Fitting an antibody to the RNA-binding domain of Rho

A protein surface that mixes charged, polar and aromatic side chains poses an awkward chemical problem. Its polar groups give up water when they are covered and need new partners, while its rings call for a close fit in shape. The target here offered such a surface: the RNA-binding domain of transcription termination factor Rho from Streptobacillus moniliformis. The binder was an antibody Fv, examined as a ranked series of mutants.

Target sequence: LIYSYGELDIINETYGFLRNTPQNIDVYVSNSQIKKFGLRQGDVIVGEVRKPLNDEKNFGLLKLIYVNGEK

Starting antibody: VH: QVQLQQSGPRLVRPSQTLSLTCAISGDSVSTLKVQWNWIRQSPSRGLEWLGYTLLYSFWDNDYAVSVKSRITVNPDTSRNQFTLQLNSVTPEDTALYYCARDGTSGSLGYWGQGTLVTVSS VL: QSALTQPASVSGSPGQSITISCTGTSSDLGDDNVVSWYQQHPDKAPKVLLYYDSKRASGVSSRFSGSKSGNTASLTISGLQAEDQADYHCSSIVHPPRIVFGGGTKLTVL

All structures were predicted, and every judgment about binding was computed from them rather than measured. Heavy and light chain residues carry the prefixes H: and L:, and target residues have none. Numbering runs sequentially along each chain and follows no antibody convention. Each mutant was built on, and compared with, the best design so far, called the template.

The first mutant put lysine in place of H:Thr104, in CDR-H3, and was predicted to bind better. Neither residue held a steady contact with the target, so direct contacts did not explain the gain. Farther away, CDR-L3 shifted, with L:His95 and L:Pro97 taking over from L:Pro96 against Tyr28. This mutant became the template.

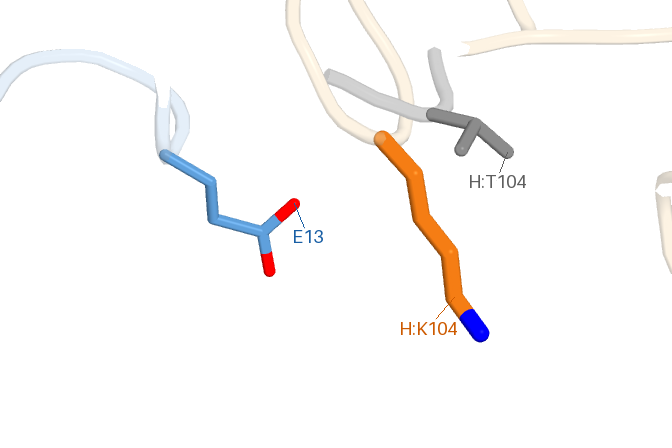
Lysine in place of H:Thr104, with the old side chain in gray, the new one in orange and the target's Glu13 in blue. Each close-up shows one of several predicted models, with close polar atoms joined by dashes; the text goes by what most predictions agree on, which may be fewer bonds.

Next door, asparagine in place of H:Ser105 gave a mutant predicted to bind worse. Serine had hydrogen-bonded to Glu13, whereas asparagine only brushed Asn12 and Thr14, and L:Ile93 also lost its hold on Tyr15. In this template, the longer amide apparently could not stand in for the small hydroxyl. Serine stayed.

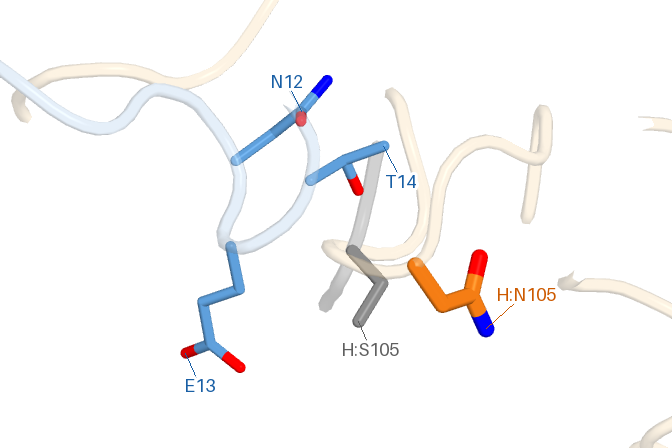
Asparagine in place of H:Ser105, beside the target's Asn12, Glu13 and Thr14.

In CDR-L3, asparagine in place of L:Ile93 was combined with alanine in place of L:Arg98. Predicted binding was worse, and both were dropped. Isoleucine had rested against Tyr15 and arginine had formed a salt bridge with Asp55, but neither replacement kept a lasting contact. Losing the nonpolar cover on the ring, the charge pair or both could have been responsible.

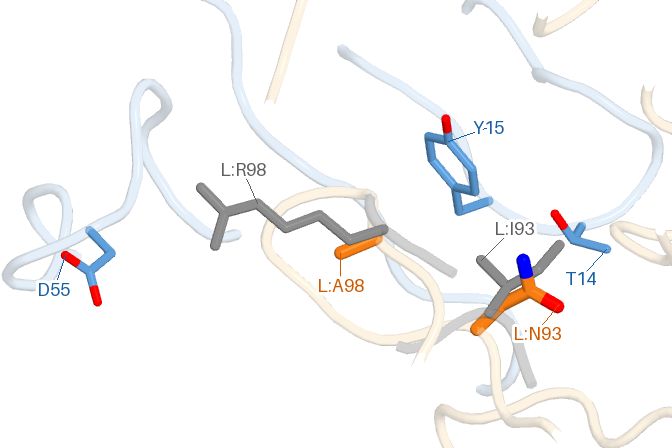
Asparagine in place of L:Ile93 and alanine in place of L:Arg98, with the target's Thr14, Tyr15 and Asp55.

With arginine in place of H:Ser105, the antibody was predicted to bind about as well as the template. Where serine had offered a hydrogen bond to Glu13, arginine formed a salt bridge, lay along Glu13 and Thr14, and made backbone-mediated hydrogen bonds with Asn12 and Glu13. However, the hydrogen bonds from H:Gln35 to Tyr15 and from H:Tyr56 to Arg19 disappeared, which may have cancelled the local gains. The template was unchanged.

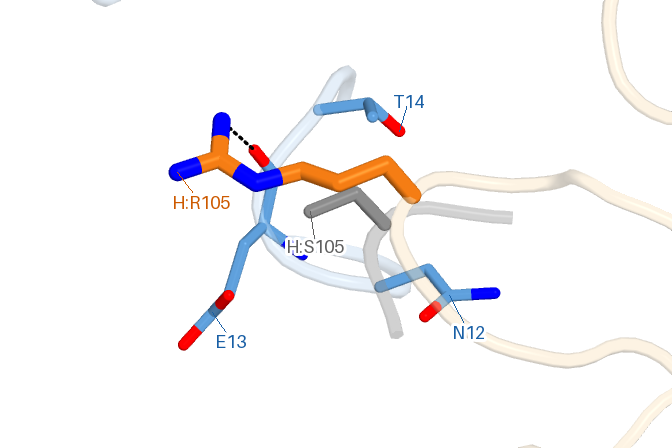
Arginine in place of H:Ser105, beside the target's Asn12, Glu13 and Thr14.

Another CDR-L3 mutant carried methionine in place of L:Ile93 and tryptophan in place of L:Pro97. It was predicted to bind worse. Methionine still touched Tyr15, and tryptophan sat against Phe17 and Tyr28 where proline had met Tyr15 and Tyr28. Meanwhile L:His95 left Tyr28, and H:Gln35 and H:Tyr56 lost their hydrogen bonds. The added bulk may have disturbed the surrounding fit. Neither mutation was kept.

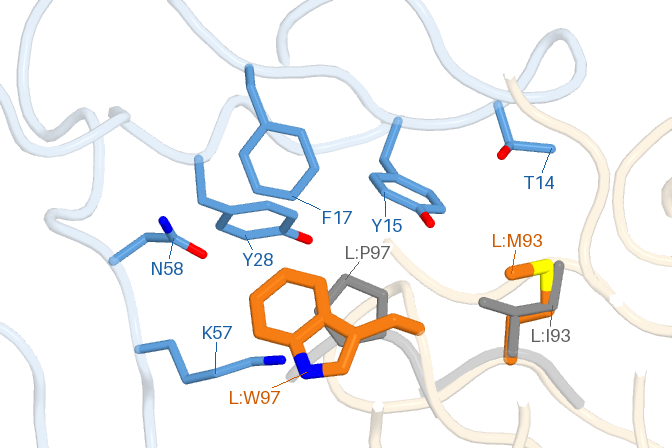
Tryptophan in place of L:Pro97 and methionine in place of L:Ile93, with target residues including Tyr15, Phe17 and Tyr28.

Serine in place of H:Asp102, in CDR-H3, made predicted binding worse. Both residues hydrogen-bonded to Asn12, but the mutant lost hydrogen bonds elsewhere, to Glu13, Arg19 and Ser30. Aspartate may therefore have helped set the loop's shape or the antibody's overall position, and it was retained.

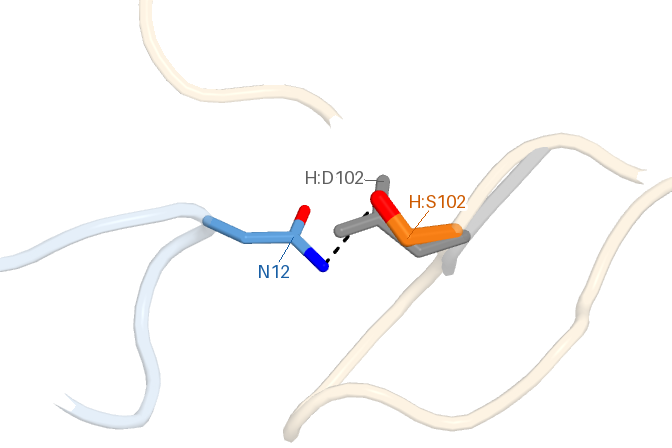
Serine in place of H:Asp102 near the target's Asn12, with the old binder overlaid on the new pose.

Glycine in place of L:Pro96, in CDR-L3, produced a mutant predicted to bind better. Proline had leaned on Glu56, while glycine only skimmed Phe17, Tyr28 and Asn58. L:His95 lost a hydrogen bond to Glu56, but H:Asp62 met Lys57, L:Tyr52 met Asn31, and the H:Ser105 backbone bonded to Asn12. Exchanging the most constrained residue for the most flexible plausibly let the other loops settle. This became the template.

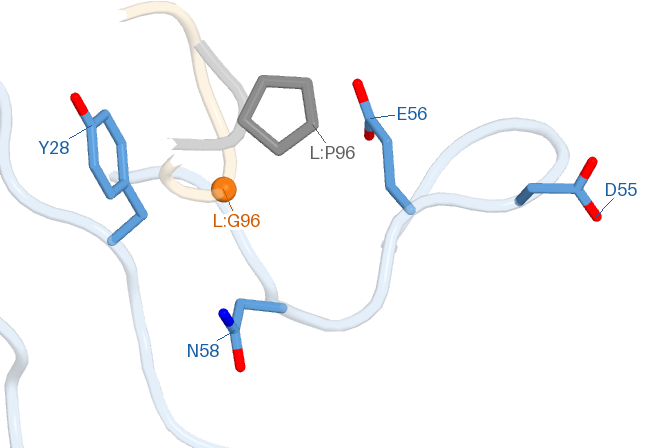
Glycine in place of L:Pro96, with the target's Tyr28, Asp55, Glu56 and Asn58.

Arginine in place of H:Tyr56, in CDR-H2, came together with glycine in place of L:Pro97, in CDR-L3. This mutant was predicted to bind far better. Tyrosine had rested on Arg19, whereas arginine formed salt bridges with Asp9 and Asp26 and lay against Phe17. Its flat, positively charged tip was a natural match for acids near an aromatic ring. Glycine gave up proline's contacts with Tyr15 and Phe17 and merely grazed Tyr15 and Tyr28. The salt bridges were an appealing explanation, but neither mutation was tested alone. Both entered the template.

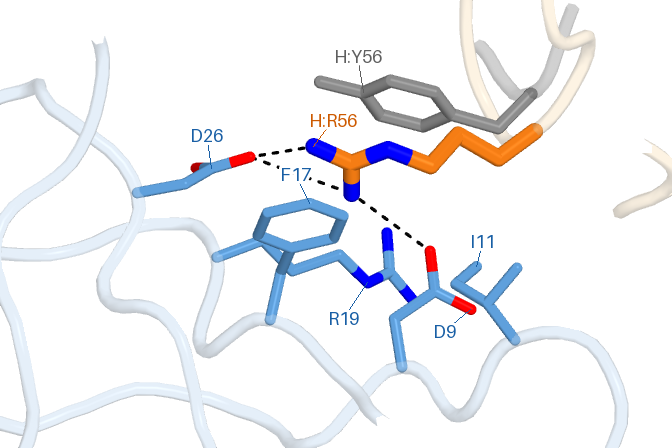
Arginine in place of H:Tyr56, among the target's Asp9, Ile11, Phe17, Arg19 and Asp26.

Aspartate in place of H:Asn61, in CDR-H2, left predicted binding about the same. It preserved the backbone hydrogen bond to Lys57 and added a salt bridge to that residue. With H:Asp60 already next door, another acid may have had little to offer, and H:Arg56 also moved close to the like-charged Arg19. Asparagine stayed.

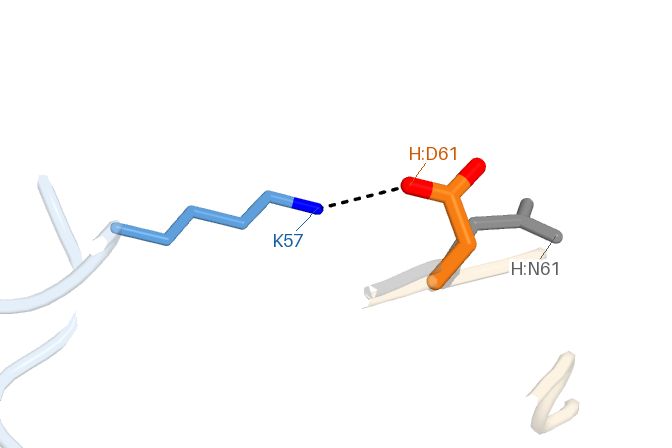
Aspartate in place of H:Asn61, beside the target's Lys57.

Alanine in place of L:Val34, in CDR-L1, was paired with tyrosine in place of L:Ile99, in CDR-L3. The pair was predicted to bind worse and was set aside. Valine had fitted against Thr14 and Asn31, but alanine scarcely reached Asn31. Neither residue at L:99 had a steady contact, and elsewhere H:Asp102 let go of Asn12. The smaller side chain may have left a gap, though an indirect effect of tyrosine was also possible.

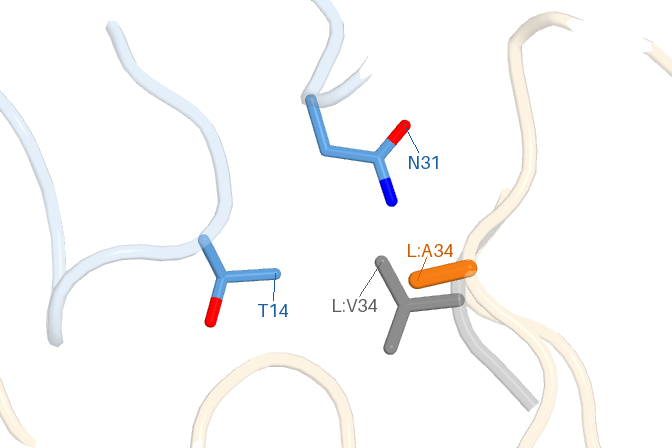
Alanine in place of L:Val34, with the target's Thr14 and Asn31.

Aspartate in place of L:Arg98 reversed a charge in CDR-L3, and predicted binding hardly changed. Arginine's hydrogen bond to the Asp55 backbone vanished, and aspartate found no steady partner. That bond thus seemed dispensable in this template, although arginine was retained.

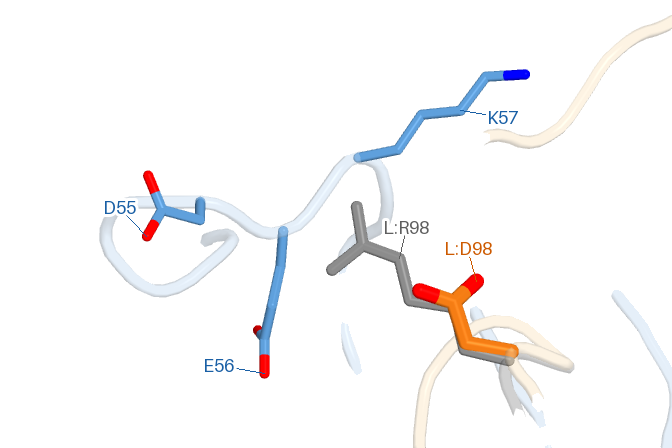
Aspartate in place of L:Arg98, near the target's Asp55, Glu56 and Lys57.

Asparagine in place of H:Ser105 was then combined with tyrosine in place of L:Ile99. The mutant was predicted to bind about equally well and was not adopted. By now serine only grazed Asn12, Glu13 and Thr14, so it had no hydrogen bond to lose, which may explain why replacing it was tolerated. Asparagine lightly touched Asn12 and Thr14, and tyrosine just reached Asn12 from a position that had lacked steady contact.

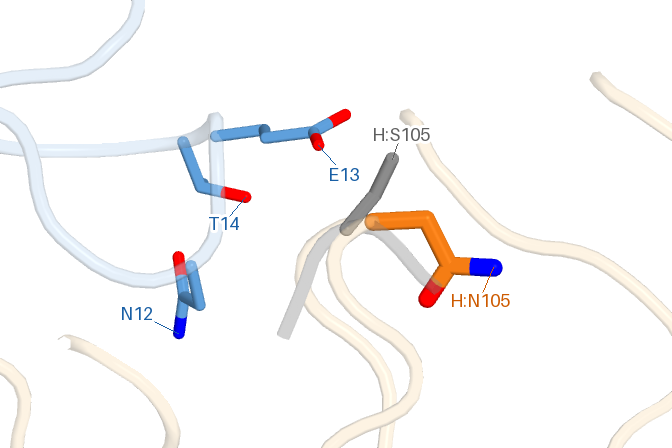
Asparagine in place of H:Ser105, with the target's Asn12, Glu13 and Thr14.

Asparagine in place of H:Ser105, together with tyrosine in place of L:His95 in CDR-L3, gave a mutant predicted to bind far worse. Histidine had nestled against Tyr28 and Glu56 while hydrogen-bonding to Arg50 and the Asn58 backbone. Tyrosine reached further, to the backbone of Phe59 and Gly60, but touched Arg50 without the hydrogen bond. Asparagine made a backbone-to-backbone bond with Asn12. Because asparagine had just been tolerated on this template, suspicion fell on the larger ring, though it was not tested alone.

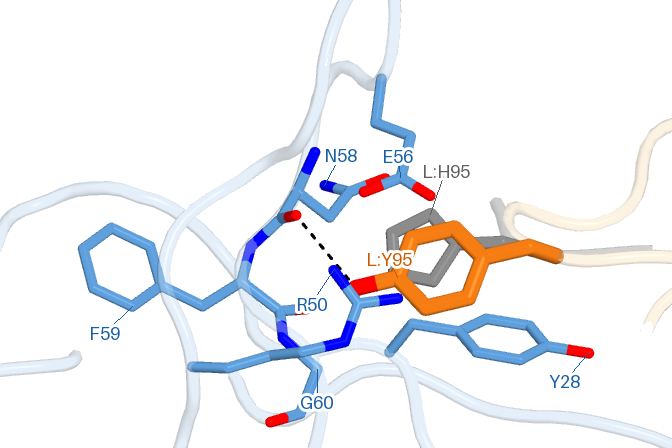
Tyrosine in place of L:His95, among the target's Tyr28, Arg50, Glu56, Asn58, Phe59 and Gly60.

Threonine in place of H:Gln35, in CDR-H1, was paired with asparagine in place of H:Ser105. This mutant was predicted to bind slightly better. Threonine gave up glutamine's hydrogen bond to Tyr15 and only brushed Ile11, Asn12 and Tyr15. Where serine had made glancing contacts, the asparagine backbone bonded to that of Asn12, as did the backbone of H:Lys33, while H:Asp102 and H:Gly103 lost their bonds to Asn12. Much of this exchange had also occurred in the preceding mutant, so it did not fully explain the small gain. Both mutations were kept.

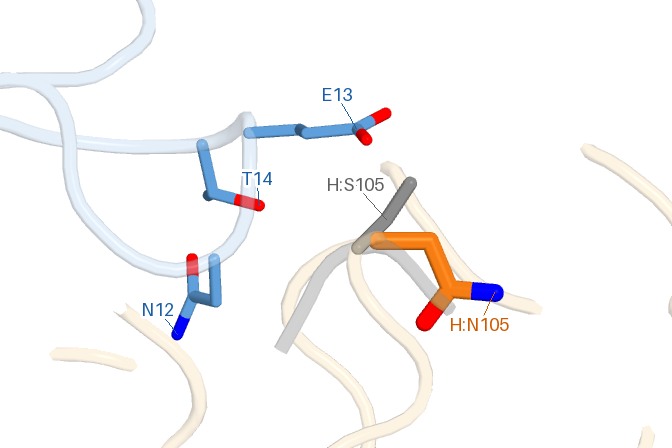
Asparagine in place of H:Ser105, alongside the target's Asn12, Glu13 and Thr14.

That mutant was the best overall, with a confidently modelled interface, and it was predicted to bind far better than the starting antibody. It carried H:Thr35, H:Arg56, H:Lys104, H:Asn105, L:Gly96 and L:Gly97.

Final antibody: VH: QVQLQQSGPRLVRPSQTLSLTCAISGDSVSTLKVTWNWIRQSPSRGLEWLGYTLLRSFWDNDYAVSVKSRITVNPDTSRNQFTLQLNSVTPEDTALYYCARDGKNGSLGYWGQGTLVTVSS VL: QSALTQPASVSGSPGQSITISCTGTSSDLGDDNVVSWYQQHPDKAPKVLLYYDSKRASGVSSRFSGSKSGNTASLTISGLQAEDQADYHCSSIVHGGRIVFGGGTKLTVL

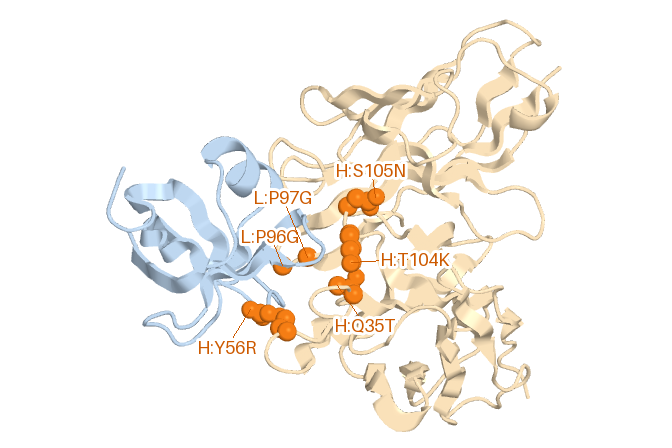
The whole final complex, with the target in pale blue, the binder in pale orange and the side chains that differ from the start as orange spheres.

Taken together, the predictions favored a binder with complementary charges: H:Lys33 facing Asp9, H:Arg56 facing Asp9 and Asp26, and H:Asp60 facing Lys57. They favored backbone hydrogen bonds along the target's Asn12 to Thr14 turn, with aspartate at H:102 and polar support from L:Tyr52, while L:Asp32 bonded to Ser30 and Ser32. Medium-sized nonpolar side chains supplied the close fit, with H:Leu54 at Ile11, L:Val34 at Asn31 and L:Ile93 at Tyr15. In CDR-L3, the preferred arrangement was histidine at L:95, reaching Tyr28 and Arg50, followed by glycines at L:96 and L:97.

The predictions disfavored mutants with larger rings at L:95 or L:97, a smaller side chain at L:34 or a polar one at L:93, although each of those changes came paired with another. Extra salt bridges from H:61 or H:105 brought no predicted benefit, so a new contact was best judged by what happened to the rest of the interface.